# Minibinder swaps against the TrpR like protein YerC/YecD

The target was the TrpR like protein YerC/YecD from Candidatus Gottesmanbacteria.

Target sequence: MTQVSRRLINKKTHDRIYKLFISGLIGCNSFTLTSSVIEDLLTPTEQVMLAKRFSIAYMLLEGYDYRTISSILRVSSATINAVATTLHIGGSGLRSIVMSIKKDEKMKEFVDEFSDALQDMIASARGQNWSASKKMLWQARKDRQKAF

Starting binder: SAMFNIRLMPLLLFLAYFTFEHALRALARMIETASPEERRRLIRDGERLFGRIRRLYNSAVQYARDNNGDTSDFDEIYRRARRALEEFLRRHQ

Predicted structure:
Amino acid sequence: MTQVSRRLINKKTHDRIYKLFISGLIGCNSFTLTSSVIEDLLTPTEQVMLAKRFSIAYMLLEGYDYRTISSILRVSSATINAVATTLHIGGSGLRSIVMSIKKDEKMKEFVDEFSDALQDMIASARGQNWSASKKMLWQARKDRQKAF
Amino acid sequence: SAMFNIRLMPLLLFLAYFTFEHALRALARMIETASPEERRRLIRDGERLFGRIRRLYNSAVQYARDNNGDTSDFDEIYRRARRALEEFLRRHQ
């Protein structure tokens, strides 16, 4: 998490800088160039946090609670709440993406596998057993079903 | 739409690749102080995690083929992940 400078940039200058950045990314006409630019701009930790934030959004819209998400993805409840707030803002691109995924059965299967892979990688990176993480996820699904 | 999903898949596979690469670096650090038996387990973990990338890749390729989509971005990400595993194995086996 980076600290924002106290020096203010007027809205016109900010919007211009943002538009130039977005136009530059759009102008990259190859995956290799685009991925290289993103890898240059983000630290390894920031790159993983992108994956985590997407998974948080998916899990929230699938009905998982904060405790389960925090334990599985190794993120703070503040991080989860930031994503949850974004999902409730009108016109959220992230919410739109996740809702589109849920409408296509094959795409949902792909994203479920992505989520499982992320969980396995996060647990393994901390010396933990992915089977234990899967057990907690299964229990969370079971608890949600009982709430009805 | 299927076209939107095909464009999203390389993003997600790329995010999985970032996480995989991070995990391999963490496993490498653990190997530095591991017993021989624990080292072997950590190497198997690296291989198993690559299996996760392979499954995502295969699923994405199948989805793209079923929807007349291009696979070149998936192929590039898969190649990078394979090189990352190969380097990890070269260093630690």

Every structure and outcome here was a model prediction, and none came from an experiment.

## Helix 3 and the start of helix 1

The first candidate was Glu76→Asp, in binder helix 3, where the glutamate lay against the target's Phe31. In the presence of this swap, predicted binding appeared diminished, so the starting design remained the reference. Aspartate made no lasting contact with the target. It kept the charge but was one carbon shorter, probably too short to reach the ring.

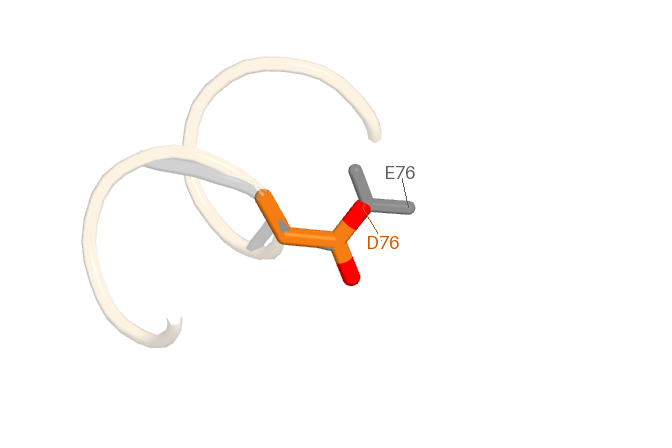
Glu76→Asp, with the old side chain gray and the new one orange; target residues, blue in the close-ups, were too distant to draw here. These views use one predicted model apiece and draw its polar contacts as dashes; some don't hold up in repeat predictions, and the text doesn't count them.

Met9→Arg replaced a helix 1 residue that touched the target's Met107 and Phe110. Following the swap, the complex showed about the same predicted binding, and the reference stayed. Arginine kept both partners, plausibly because its long carbon stem could stand in for methionine. The binder shifted, gaining contact with the target's Ser55 and Tyr58 while its Phe14 left the target's Phe31 and Ser35.

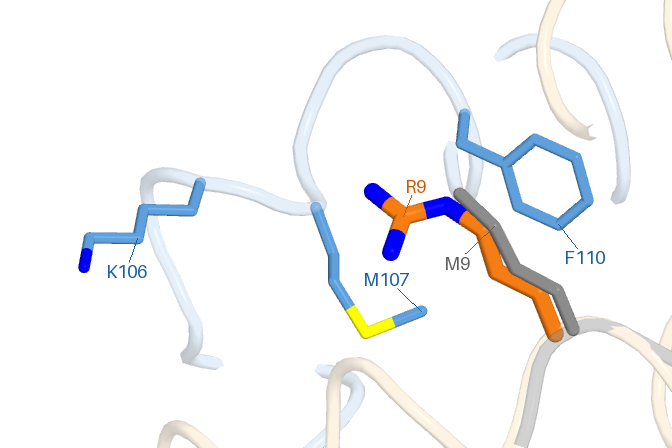
Met9→Arg with target Lys106, Met107 and Phe110.

Leu8→Phe changed a residue nestled among the target's Ile97, Ile101 and Met107. The candidate was predicted to bind more loosely than the reference and was dropped. The ring reached the target's Phe54 and Tyr58 but left Ile97, while binder Leu12 lost target Phe54 and binder Asn5 lost its hydrogen bond to target Asp104. The extra bulk may have displaced neighbors that already fitted.

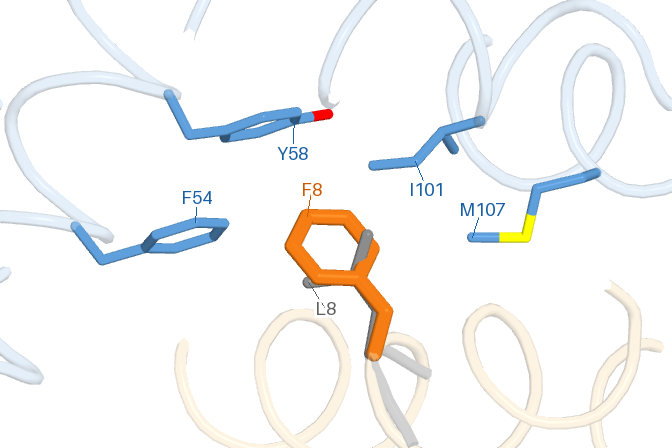
Leu8→Phe with target Phe54, Tyr58, Ile101 and Met107.

Leu8→Glu put an acid against the same three hydrophobic residues. With this swap, the binder's modelled hold on the target loosened, and the leucine stayed. Glutamate found no stable partner, the binder moved, and its Phe4 and Leu12 lost hydrophobic contacts. A carboxylate is costly to strip of water, and this patch probably offered nothing in return.

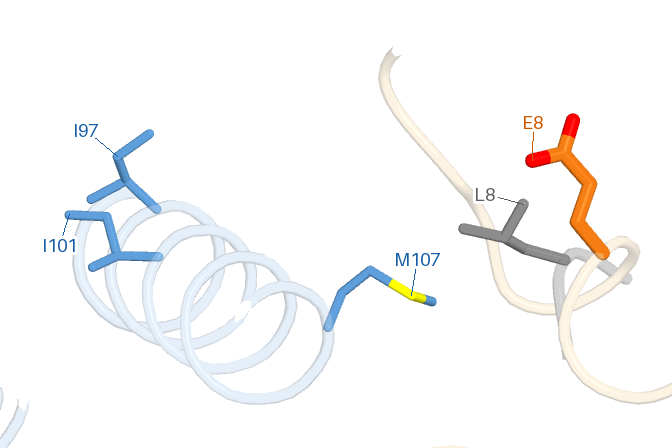
Leu8→Glu with target Ile97, Ile101 and Met107.

## The middle of helix 1 and neighboring helix 2

Glu21→Lys reversed the charge of a helix 1 residue that had no consistent contact with the target. The direction of predicted binding was upward, and this candidate became the reference. Lysine formed a salt bridge with the target's Glu39 and a hydrogen bond with its Gln47. Binder Tyr17 also gained a hydrogen bond to that glutamate, and binder Leu15 reached target Phe54. The likely reason was that a negative charge near an acidic target residue had become a complementary one.

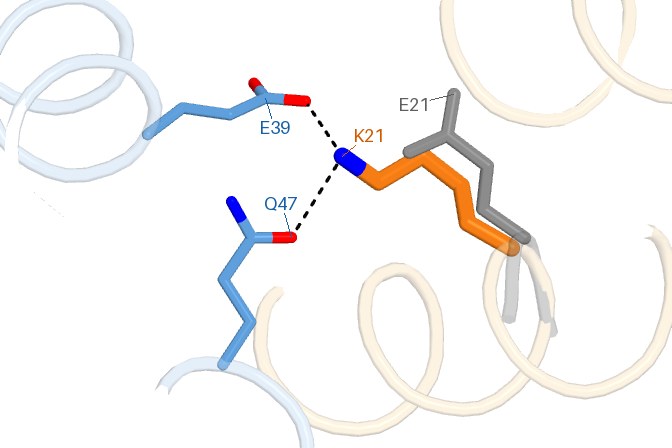
Glu21→Lys with target Glu39 and Gln47.

Leu49→Gln, in helix 2, altered a residue resting on the target's Asp120, Met121 and Ser124. In the presence of glutamine, predicted binding appeared essentially unaffected, and the swap was not kept. All three contacts survived, although binder Arg48 lost its salt bridge to target Asp120 and its hydrogen bond to target Ser124. This partly polar site seemed to accept either side chain.

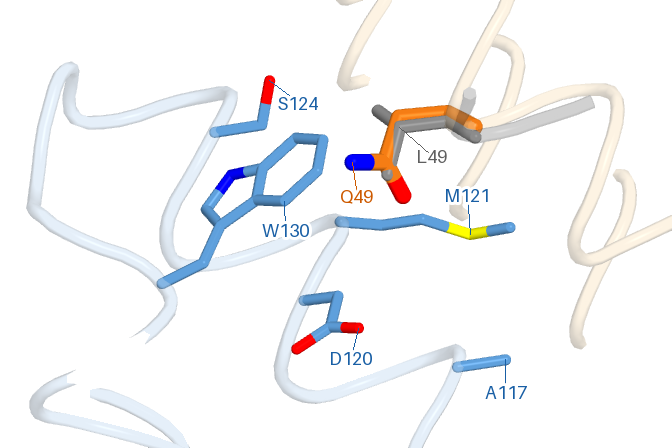
Leu49→Gln with target Ala117, Asp120, Met121, Ser124 and Trp130.

Leu15→Val shortened a helix 1 residue that met the target's Leu50, Ala51, Phe54 and Phe114. Following this swap, the complex showed severely impaired binding in the prediction, so leucine was retained. Valine kept Ala51 and Phe114 and picked up Leu118 on the target, but no longer reached Leu50 or Phe54. Binder Lys21 also lost its hydrogen bond to target Gln47. The smaller residue probably left a hydrophobic hollow underfilled, and its branching near the backbone is less suited to a helix.

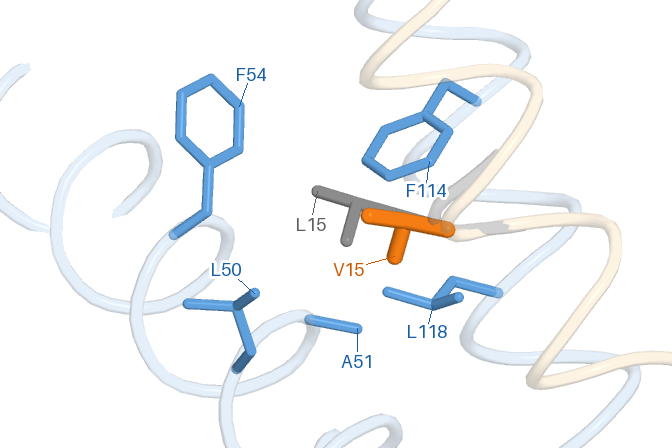
Leu15→Val with target Leu50, Ala51, Phe54, Phe114 and Leu118.

Gly51→Asp added a side chain at a helix 2 position that did not engage the target. Binding was predicted to be on par with the reference, which stayed in place. Aspartate did not engage the target either, so the position probably lay outside the binding surface.

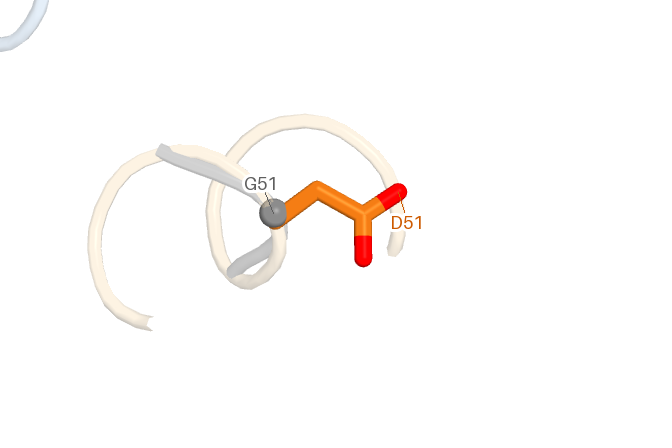
Gly51→Asp, with no target residue near enough to draw.

Ala16→Glu replaced a small helix 1 residue that touched the target's Phe114. With glutamate there, the predicted hold on the target loosened sharply, and the candidate was discarded. The new side chain met the target's Phe114, Ala117, Leu118 and Met121 and hydrogen-bonded to the Leu118 backbone. However, the binder shifted, parting its Leu8 from target Met107 and its Leu12 from target Phe54. A larger, charged group had probably been forced into a tight hydrophobic space.

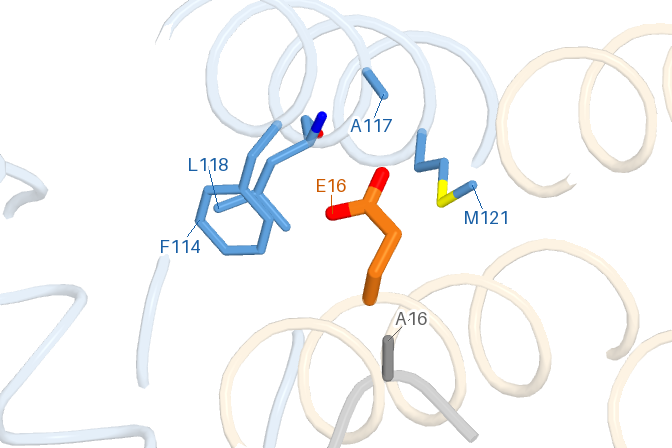
Ala16→Glu with target Phe114, Ala117, Leu118 and Met121.

Phe18→Val removed a helix 1 ring that lay along the target's Glu39 and Gln47. Predicted binding moved in neither direction, and the reference was unchanged. Valine kept only Gln47. Binder Tyr17 lost its hydrogen bond to target Glu39, while binder Phe14 gained contact with that residue and with target Phe31, which may have offset the losses.

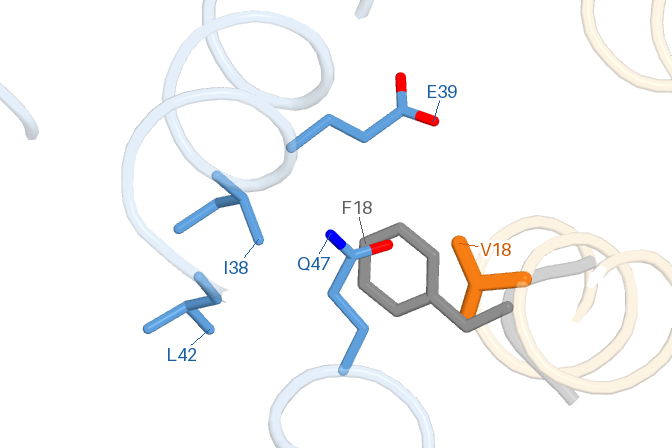
Phe18→Val with target Ile38, Glu39, Leu42 and Gln47.

## Along helix 1

Asn5→Ile replaced a residue that hydrogen-bonded to the target's Asp104 and touched its Met107. In the presence of isoleucine, modelled binding appeared much the same, and asparagine stayed. Isoleucine lay against both residues but could not form the hydrogen bond. That bond apparently mattered little, or the nonpolar contact made up for it.

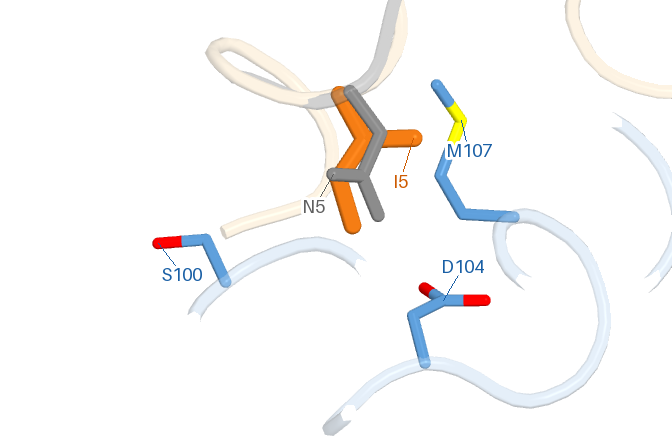
Asn5→Ile with target Ser100, Asp104 and Met107.

Leu8→Ile changed the shape of the residue facing the target's Ile97, Ile101 and Met107. Following the swap, the complex showed no clear change in predicted binding, and the reference stood. Isoleucine lost Ile101 but kept the other two, and binder Asn5 gained a hydrogen bond to target Ser100. Taken with the phenylalanine and glutamate candidates, this suggested a site suited to a medium-sized aliphatic side chain.

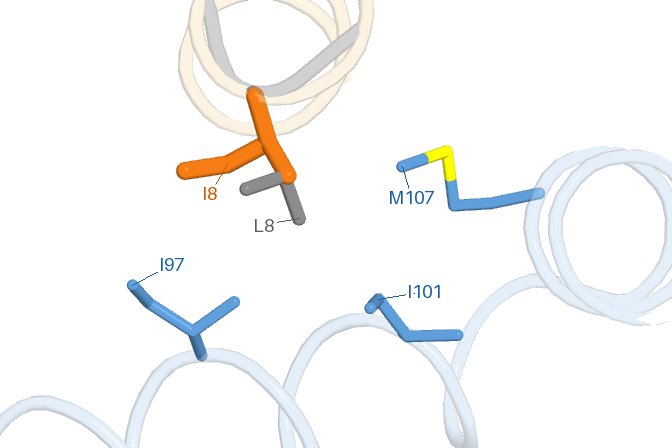
Leu8→Ile with target Ile97, Ile101 and Met107.

Ala16→Tyr placed an aromatic ring where alanine met the target's Phe114. The candidate was predicted to bind far more loosely than the reference and was set aside. Tyrosine touched the target's Phe114, Ala117 and Met121, but binder Asn5 and Tyr17 lost their hydrogen bonds to target Asp104 and Glu39, respectively. Since an acid and an uncharged ring both fared badly here, size was the likely shared problem, whatever contacts they added.

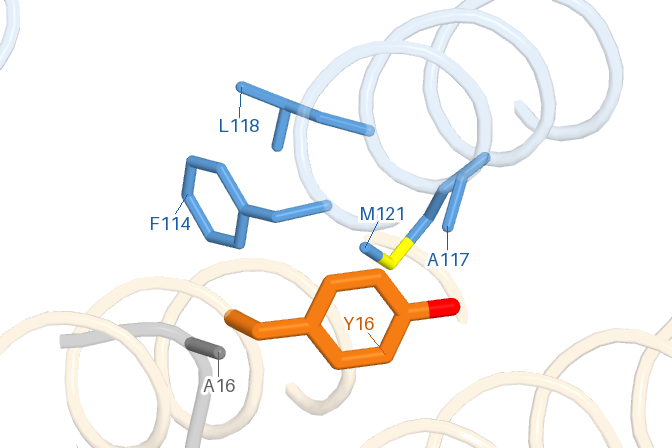
Ala16→Tyr with target Phe114, Ala117 and Met121.

Met9→Arg was tried again, now in the binder carrying Lys21, at the position facing the target's Met107 and Phe110. With this swap, the predicted hold on the target tightened, and the candidate became the reference. Arginine again kept both partners and formed no salt bridge. Binder Leu8 gained target Phe54, while binder Tyr63 lost its hydrogen bond to target Asp104. These contacts did not clearly explain the gain. Because the swap had been neutral in the starting design, its benefit seemed to depend on the background.

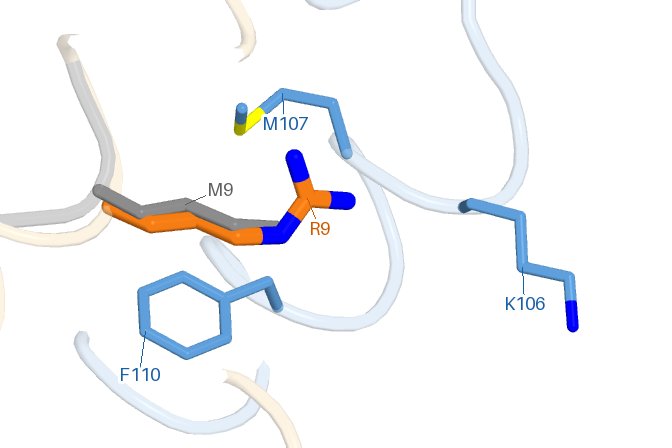
Met9→Arg in the Lys21 background, with target Lys106, Met107 and Phe110.

His22→Asn changed a residue that sat against the target's Val48. The direction of predicted binding was steeply downward, and histidine was kept. Asparagine left Val48 and only grazed the target's Ser71, Ile72 and Arg74, while binder Tyr17 lost some contact with target Glu39. The histidine ring probably covered the valine in a way the smaller amide could not.

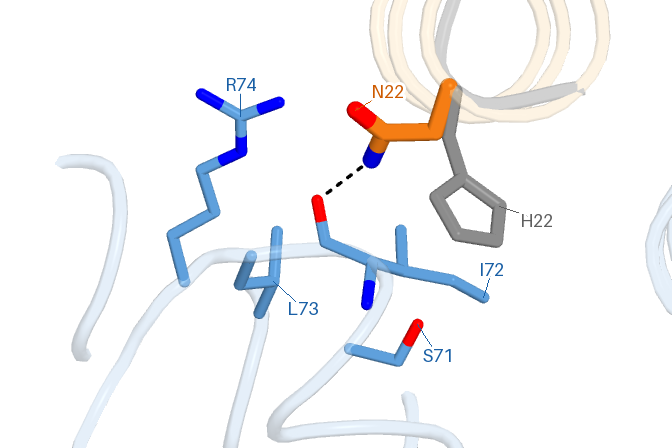
His22→Asn with target Ser71, Ile72, Leu73 and Arg74.

Phe18→Leu exchanged the ring beside the target's Glu39 and Gln47 for an aliphatic side chain. In the presence of leucine, predicted binding appeared about level with the reference, and the swap was not adopted. Leucine kept both contacts. Binder Phe14 gained the target's Phe31, Ile38 and Glu39, while binder Lys21 lost its hydrogen bond to target Gln47. As with valine, the result suggested that the ring was dispensable.

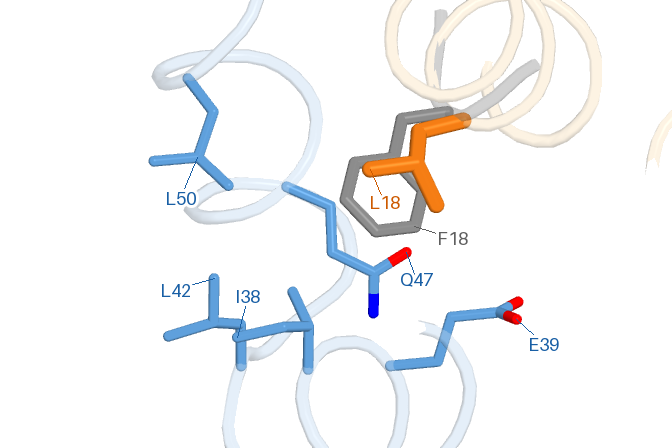
Phe18→Leu with target Ile38, Glu39, Leu42, Gln47 and Leu50.

## The whole interface

The best design overall carried Met9→Arg + Glu21→Lys. It was predicted to bind better than the starting design, with a confidently modelled interface.

Final binder: SAMFNIRLRPLLLFLAYFTFKHALRALARMIETASPEERRRLIRDGERLFGRIRRLYNSAVQYARDNNGDTSDFDEIYRRARRALEEFLRRHQ

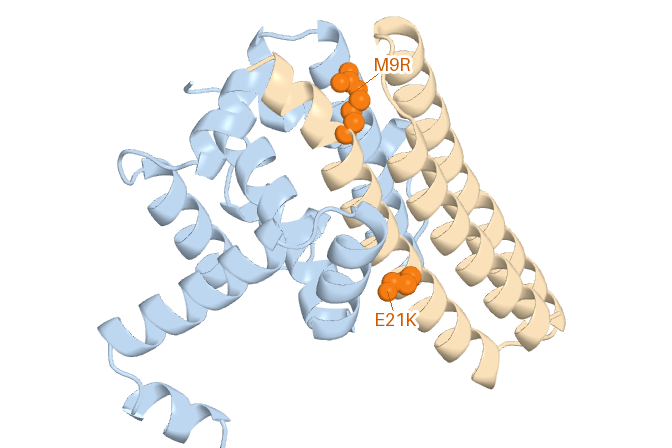
The whole final complex, with the target pale blue, the binder pale orange and the side chains of Arg9 and Lys21 as orange spheres.

The predictions favored a closely fitted hydrophobic face on binder helix 1. That meant leucine or isoleucine at position 8 against target Ile97 and Met107, leucine at 15 against target Leu50, Phe54 and Phe114, and a small alanine at 16. Histidine was preferred at 22, against target Val48. Binder Leu12 and the helix 2 residues Arg52 and Leu56 also made extensive contacts, but were never varied.

At the polar edge, the predictions favored lysine at binder position 21, paired with target Glu39 and Gln47, and arginine at 9 once that lysine was present. Glutamate did better than aspartate at 76. Binder positions 5, 18, 49 and 51 tolerated the swaps tried. The changes to avoid were a larger residue at 16, an acid or a bulky ring at 8, and shorter side chains at 15, 22 or 76.